An arginine on a HEAT repeat domain-containing protein offers a binder two kinds of surface: a positively charged tip, and a stem of carbons against which nonpolar side chains can lie. The starting design, a 63-residue minibinder, meets both. Every structure here is computed, as is every verdict on binding, and none rests on experiment.

The target sequence, possibly one domain of the protein, is: MSLVELIAQADARGLAASGLACSDRCVPLVYEDDDLLRPLWAHLADGSDWSESLEKARAALTTVDPGEDEAALLVRRMLEEAPAERSGEALREWADACSLAALQVHRLLDPATEDTAPAADAAEDRDGGTEETSSPLVAAELRRQTVVLELVAEHGANGLRRALDVSIEGRRVLQAVVSRRARSQG

The starting binder sequence is: SPLSKEEIQKIKDAYYLIQAIESLIKEYYKILKEGNESYEEELKFQAEIIKFFIKELEKVLSE

The predicted pose of the binder on its target:
């Protein structure tokens, strides 16, 4: 089943988990601490309202200037557009937008292709699967998004811990990329 | 005696690279375990990333 089909079929929990995981993997671009979004995972796990914690995460981001970095601006938008209520069409639209944004972030940051024209549409990558992408980081992100959606589809709330673990693993990869880019630019 | 700021940053860079390599290797083995059909291209892409990060770690350690 393609990533597009998985998102289309996901329930509210799957959509929220996917959007949160995509955002969380990309946090190193916009924030130094790795616990910025952890309260959102807790609210997702127990079903409680996340609107207050979402506003706190947004407030923390305003203390850091993204500059003009396209990847950082994409990540900020993912968090700014997160819905206060985890239901309805807004949640689906947000999850879909986060999927596309996270793929574009990985494309922009791929060390093997970072000078290439901004390249293929993220929507095309989702349709073509990992074999069509020229970016190894994009291929890995496609697999991570697929795994998160499958975990929640199969296990419901019981899949959330493993979905978080996948996101922690992906974040480590982007953290290393961000750290190395900062040294090469400075 | 304490580490310099430069030494601390070098250690942080190595730490992040080691964590990324560990995560990528875990994912590599998950692909391999699930592998049947056409997983060879996914494994090639994953290996390419792992090799890239190993080279980056070698650079940090030789700085």

That arginine is the target's Arg180, which pairs with Glu56 of the binder and touches its Leu17 and Val60. Nearby, the target's Arg143, Arg144, Arg172, Arg183 and Glu169 border a nonpolar patch that includes Pro136, Leu137, Val173, Ala176 and Val177. Two binder helices cover this site. Each variant is compared with the baseline, the best design so far, which changes only when a variant improves on it.

With leucine in place of the binder's Glu63, predicted binding is far weaker. The glutamate, in the terminal loop, forms a salt bridge with the target's Arg183, whereas the variant has no reliably placed interface. Leucine cannot offer a countercharge, so the ion pair may matter despite lying at the very end of the chain.

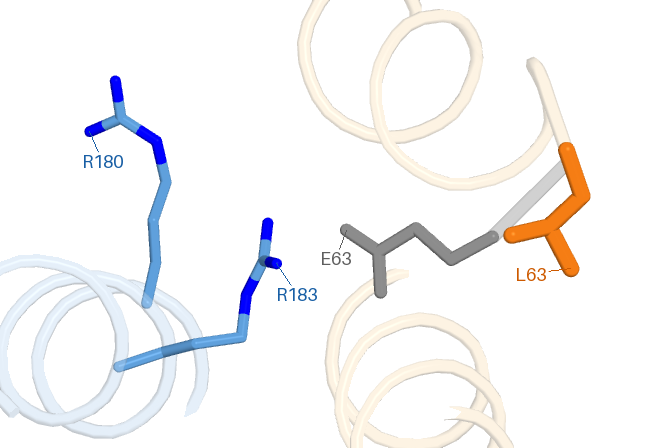
Leucine in place of Glu63 near Arg180 and Arg183, with the old side chain gray, the new one orange and target residues blue. The close-ups each come from a single predicted structure, whose polar contacts are dashed; the text counts only contacts that most of the models share.

Alanine in place of Asp13, on the binder's first helix, is expected to hurt severely. The aspartate hydrogen-bonds to the target's Ser179 and pairs with Arg183. A methyl group can do neither, and although the resulting pose is too uncertain to interpret, the loss suggests that Arg183 favors acidic neighbors.

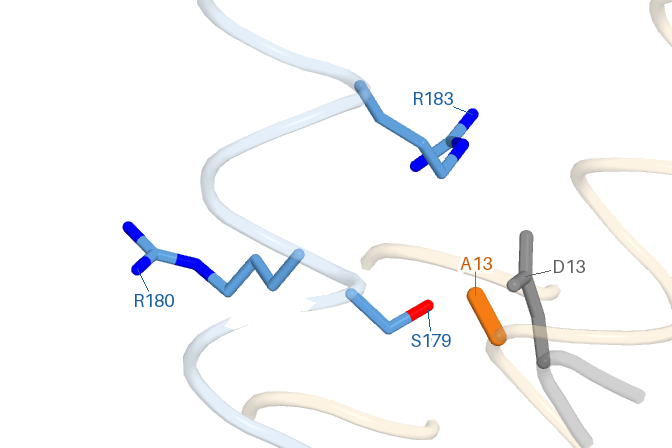
Alanine in place of Asp13, with the target's Ser179, Arg180 and Arg183.

One variant combines glutamine in place of Ile31 with tyrosine in place of Glu56, and its predicted binding is much weaker. In the baseline, Ile31 on the first helix rests against the target's Arg143, while Glu56 on the second pairs with Arg180. The mutations make a nonpolar contact polar and remove a charge. No dependable pose emerges, and either or both could be responsible.

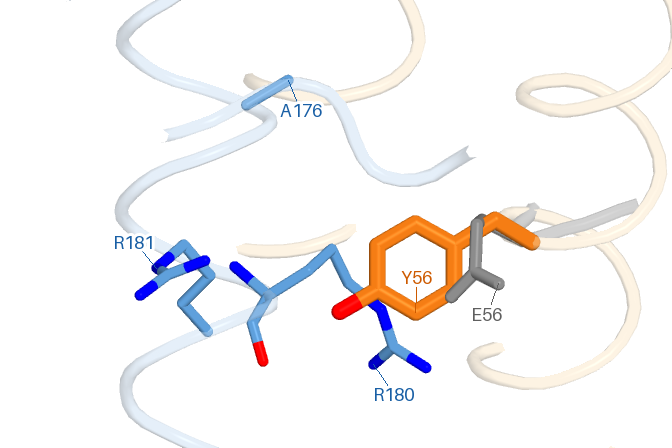
Tyrosine in place of Glu56, laid onto the earlier design's pose beside the target's Ala176, Arg180 and Arg181.

Aspartate in place of Glu27 is expected to hurt greatly. From the first helix, the glutamate reaches the target's Arg144 to form a salt bridge; with aspartate, the binder's placement becomes uncertain. The charge is the same but the side chain is one carbon shorter, which may leave it poorly positioned between Arg144 and the target's acidic Glu169.

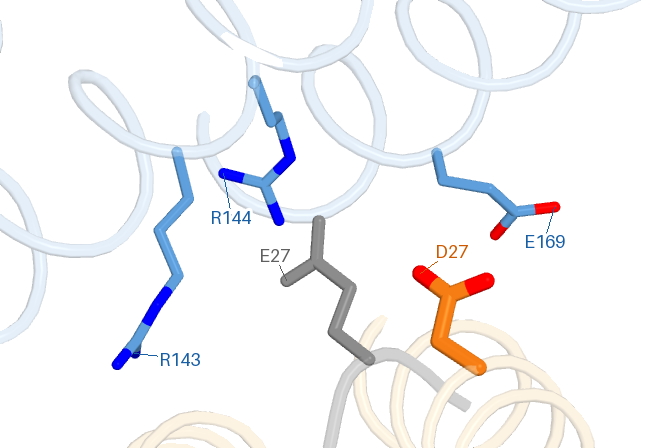
Aspartate in place of Glu27, with the target's Arg143, Arg144 and Glu169.

Putting arginine in place of Ala20 makes predicted binding far weaker. The small alanine on the first helix sits against the target's Val173. The variant finds no convincing pose, plausibly because a long, charged side chain cannot fit where the helices approach so closely.

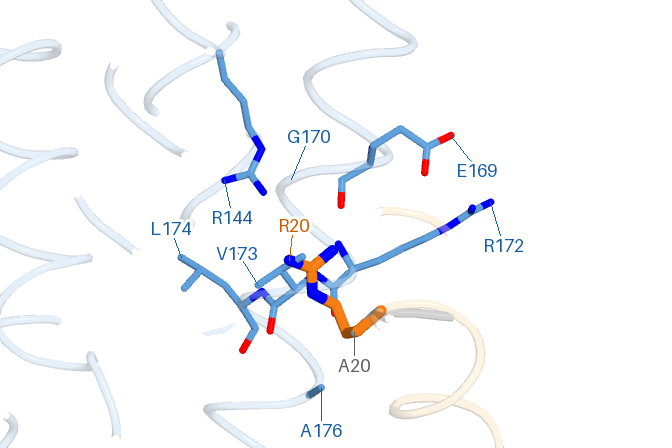
Arginine in place of Ala20, laid onto the earlier design's pose among target residues including Glu169, Arg172, Val173 and Ala176.

Phenylalanine in place of Ile31 gives weaker predicted binding. The ring touches the target's Arg143, as isoleucine does, and the binder's Glu42 gains contact with the same arginine. These contacts do not explain the decline, though a flat ring may fit less well than a branched side chain.

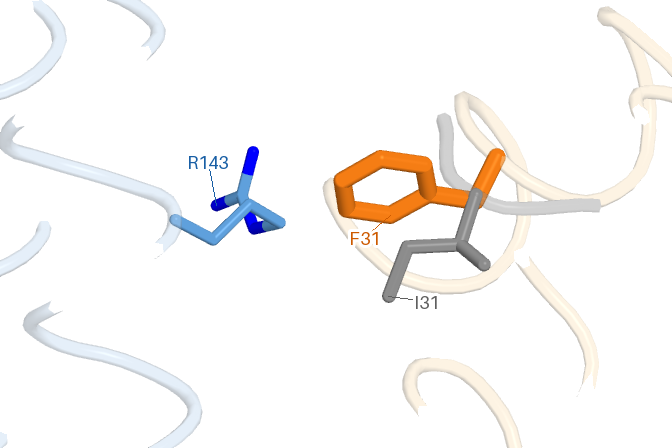
Phenylalanine in place of Ile31, beside the target's Arg143.

With asparagine in place of Glu27, predicted binding is about the same. The salt bridge to the target's Arg144 gives way to a hydrogen bond and close contact with Glu169. The binder's Ser23 gains a hydrogen bond to Arg172, while its Ile31 leaves Arg143. The original ion pair thus appears replaceable. Since asparagine is as short as aspartate, length alone cannot explain the earlier loss: a neutral amide can probably donate a hydrogen bond to Glu169 where a short acid would be repelled. The baseline keeps Glu27.

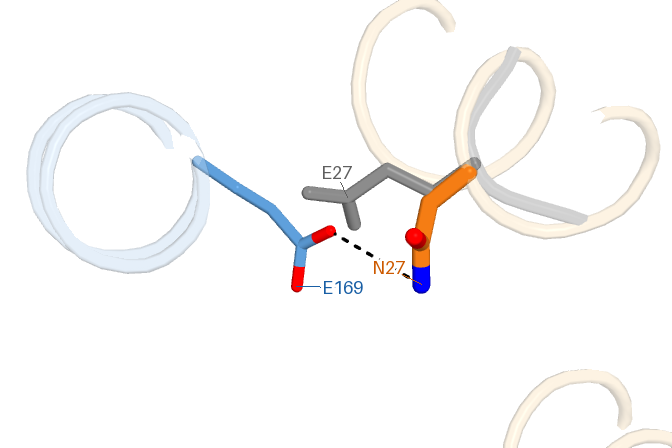
Asparagine in place of Glu27 beside the target's Glu169, with the old binder laid onto the new pose.

Arginine in place of Val60 is expected to hurt badly. The valine, late in the second helix, lies against the target's Arg180, and the variant cannot be placed with confidence. Bringing a bulky positive group close to Arg180 and Arg183 is a likely cause.

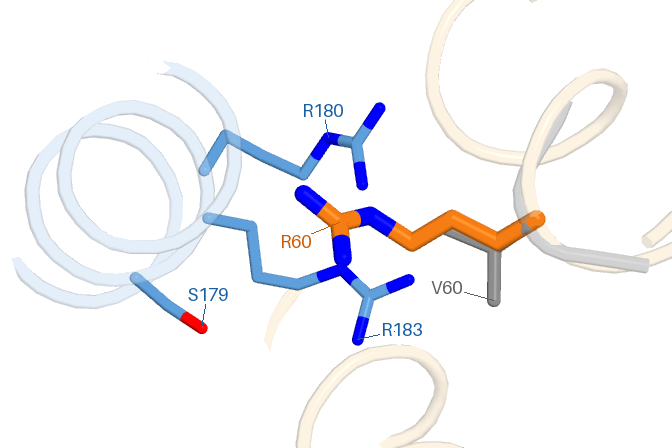
Arginine in place of Val60, laid onto the earlier design's pose near the target's Ser179, Arg180 and Arg183.

For arginine in place of Leu17, predicted binding is much weaker. Leucine meets the target's Arg180 from the first helix, and the mutation leaves no trustworthy interface. Exchanging a nonpolar neighbor for a like charge probably disfavors this approach to the target.

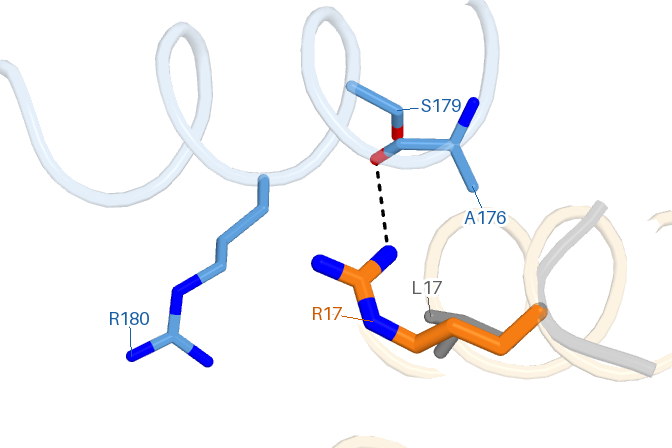
Arginine in place of Leu17, with the target's Ala176, Ser179 and Arg180.

Lysine in place of Asp13 sharply weakens predicted binding. The charge that pairs with the target's Arg183 is reversed, the group that accepts a hydrogen bond from Ser179 is gone, and the pose is unresolved. Repulsion may contribute, but alanine also fares badly, so losing the carboxylate could be explanation enough.

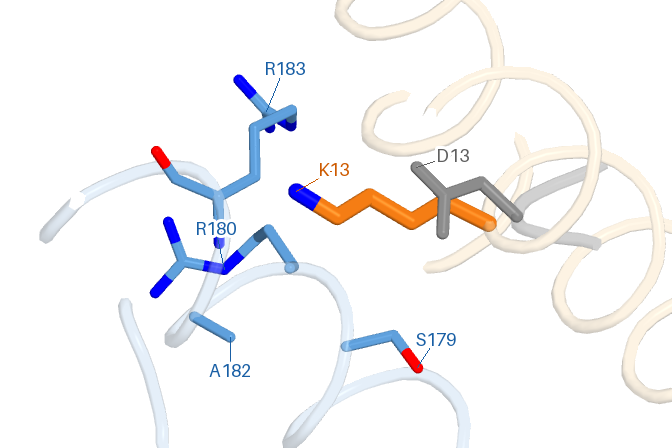
Lysine in place of Asp13, with the target's Ser179, Arg180, Ala182 and Arg183.

Glycine in place of Ala20 leaves predicted binding essentially unchanged. Contact with the target's Val173 nearly vanishes and the binder shifts: its Lys10 meets Arg183, its Tyr16 moves from Ala176 toward Arg172, and its Leu17 leaves Arg180. Set beside the arginine result, this suggests that smallness matters more here than the methyl contact itself. Alanine stays.

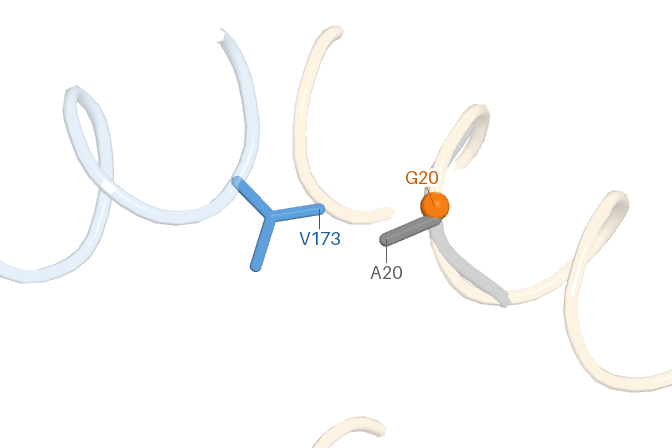
Glycine in place of Ala20 beside the target's Val173, with the old binder laid onto the new pose.

With aspartate in place of Lys59, predicted binding is stronger. Both side chains, on the second helix, only graze the target's Arg180, although the binder's Leu17 gains contact with Ala176. Direct contacts explain little, but exchanging a positive charge for a negative one near several arginines may improve attraction at a distance. Asp59 enters the baseline.

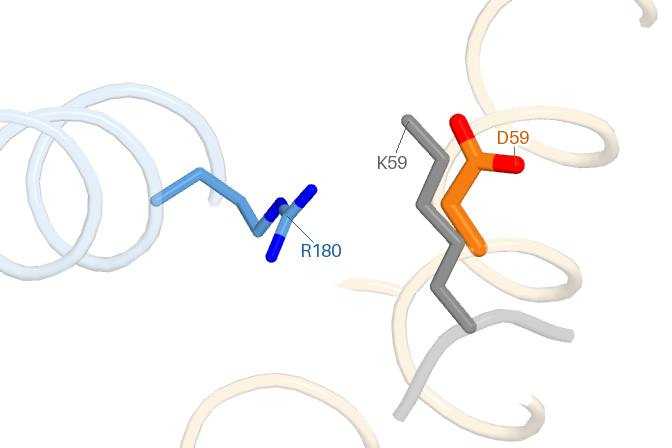
Aspartate in place of Lys59, near the target's Arg180.

Glutamine in place of Glu41 is expected to help. The glutamate, on the second helix, lies against the target's Glu131, whereas glutamine rests on neighboring Thr130. The binder's Phe45 and Glu48 pick up contacts with Thr133 and Pro136, respectively, while its Leu17 loses Ala176. Removing a negative charge beside an acidic loop probably eases repulsion, and Gln41 is carried forward alongside Asp59.

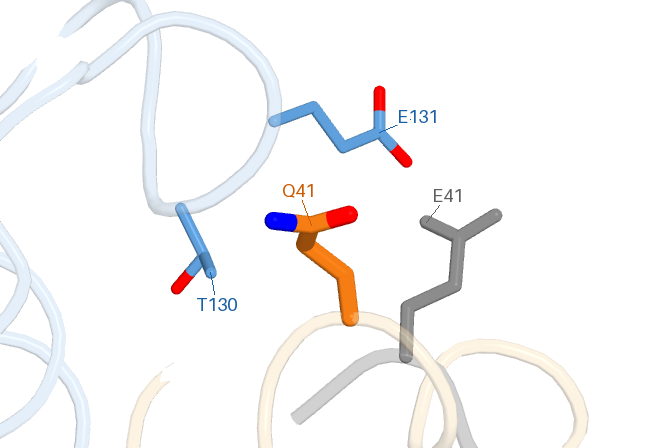
Glutamine in place of Glu41, with the target's Thr130 and Glu131.

Asparagine in place of Phe45 makes little difference to predicted binding. From the second helix, the ring covers the target's Thr130, Thr133, Ser134, Pro136 and Ala139; asparagine merely brushes the last two, and the binder's Gln41 shifts from Thr130 to Glu131. The contacts do not explain why so much packing can be lost without cost, a reminder that a broad contact need not be an essential one. Phe45 is retained.

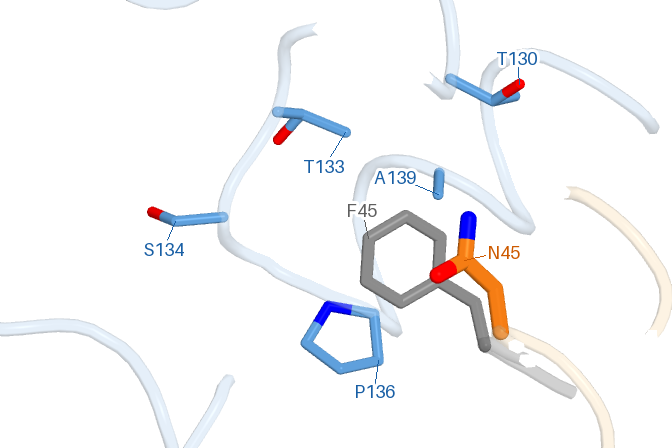
Asparagine in place of Phe45, with the target's Thr130, Thr133, Ser134, Pro136 and Ala139.

Phenylalanine in place of Leu17, together with arginine in place of Lys26, gives stronger predicted binding. Where leucine touches only the target's Arg180, the ring spans Ala176, Arg180 and Arg183. Farther along the first helix, Lys26 in this baseline merely sits near the like-charged Arg172; arginine remains near it but also lies against Glu169 and forms a salt bridge. Some packing on the target's Thr130 and Val173 is lost. Broader nonpolar coverage and the ion pair are both plausible benefits, but neither mutation can be credited alone. Both join the baseline.

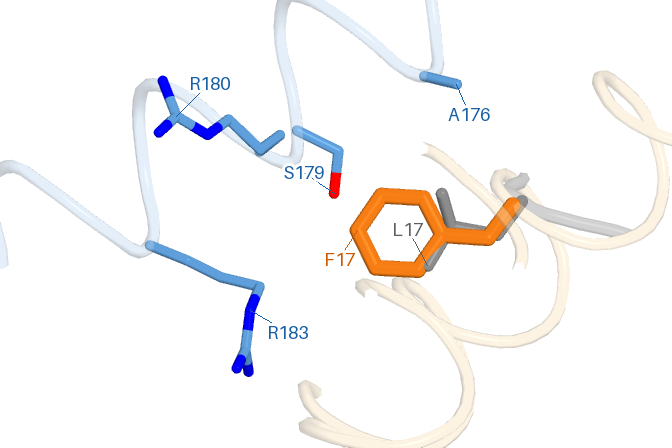
Phenylalanine in place of Leu17, with the target's Ala176, Ser179, Arg180 and Arg183.

With alanine in place of Gln41, predicted binding holds steady. In the current baseline, glutamine hydrogen-bonds to the backbone of the target's Thr130 and touches Glu131. Alanine scarcely reaches the loop, though the binder's Phe45 gains contact with Thr130 and Ser135, and its Ser23 loses a hydrogen bond to Arg172. This supports the inference that the earlier gain comes from removing the acid more than from adding the amide. Gln41 remains.

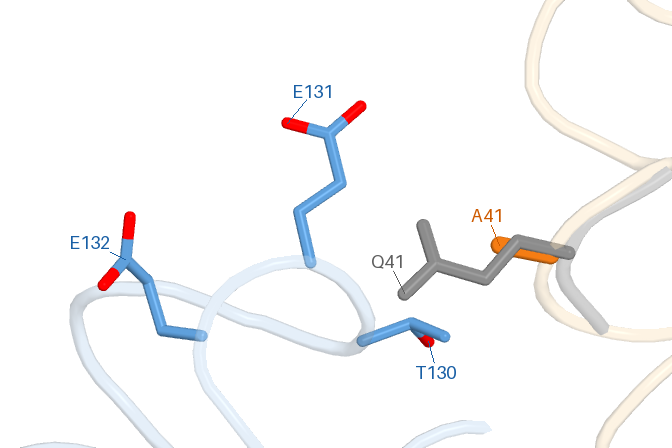
Alanine in place of Gln41, with the target's Thr130, Glu131 and Glu132.

Asparagine in place of Tyr16 is expected neither to help nor to hurt. Both residues touch the target's Gln175 from the first helix. Asparagine also hydrogen-bonds to Ser179, but the binder's Asp13 loses its own bond to that serine, so the exchange may simply balance. The binder's Phe17 and Ala20 gain contact with Ser179 and Val173, respectively. The ring appears dispensable, though the baseline keeps it.

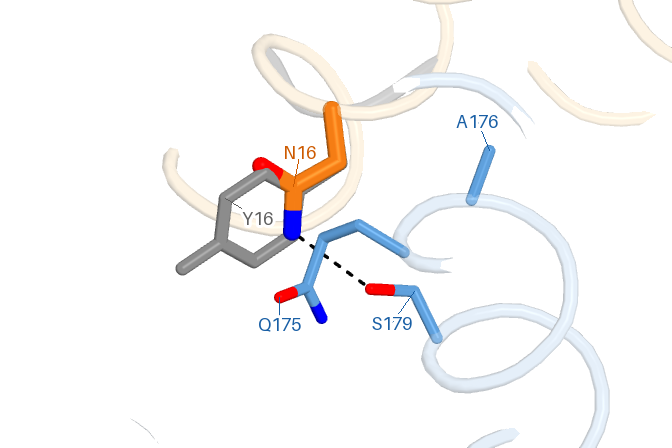
Asparagine in place of Tyr16, with the target's Gln175, Ala176 and Ser179.

Alanine in place of Ser23 produces no clear change in predicted binding. The serine, on the first helix, hydrogen-bonds to the target's Glu169 and Arg172, whereas alanine only rests against Glu169. Around that glutamate, the binder's Lys30 forms a salt bridge, its Glu27 draws close despite their shared charge, and its Arg26 loses packing. This rearrangement may offset the missing hydroxyl. Ser23 is kept.

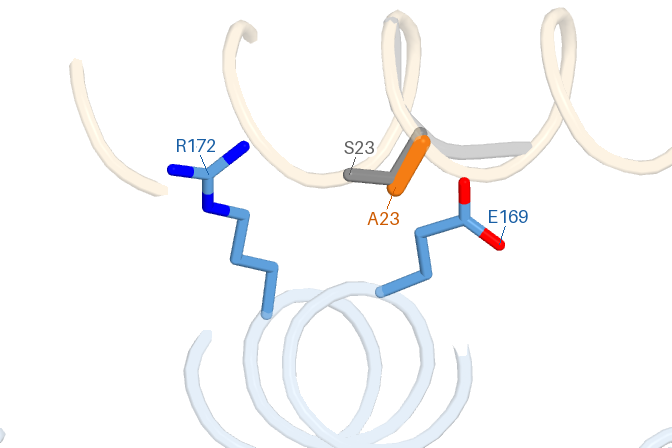
Alanine in place of Ser23, with the target's Glu169 and Arg172.

The best design overall carries Phe17, Arg26, Gln41 and Asp59. Its predicted binding is far stronger than that of the start, and its interface is modelled with confidence.

Its sequence is: SPLSKEEIQKIKDAYYFIQAIESLIREYYKILKEGNESYEQELKFQAEIIKFFIKELEDVLSE

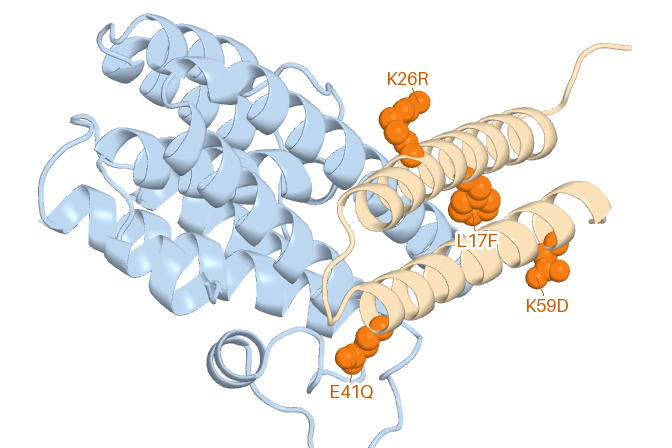
The whole final complex, with the target pale blue, the binder pale orange and the side chains that differ from the start as orange spheres.

The predictions favor a binder that meets the target's Arg180 and Arg183 with acids and nonpolar side chains. Binder positions 13 and 63 call for carboxylates facing Arg183, and an acid is preferred to lysine at 59. Glu56 pairs with Arg180, although its contribution is never isolated. Leucine or phenylalanine suits position 17, and valine suits 60. The binder's Leu24, Ile49 and Phe53 cover the nonpolar patch in the model but remain untested.

Elsewhere on the binder, the predictions favor a small residue at 20, isoleucine over phenylalanine at 31, and a neutral residue at 41 beside the target's acidic loop. Near the target's Glu169, glutamate or asparagine serves at 27, and arginine at 26 is favored in combination with Phe17. Positions 16, 23 and 45 each tolerate a smaller side chain. The changes to avoid are positive charge at 13, 17 or 60, loss of the acid at 13 or 63, a long charged side chain at 20, and aspartate at 27.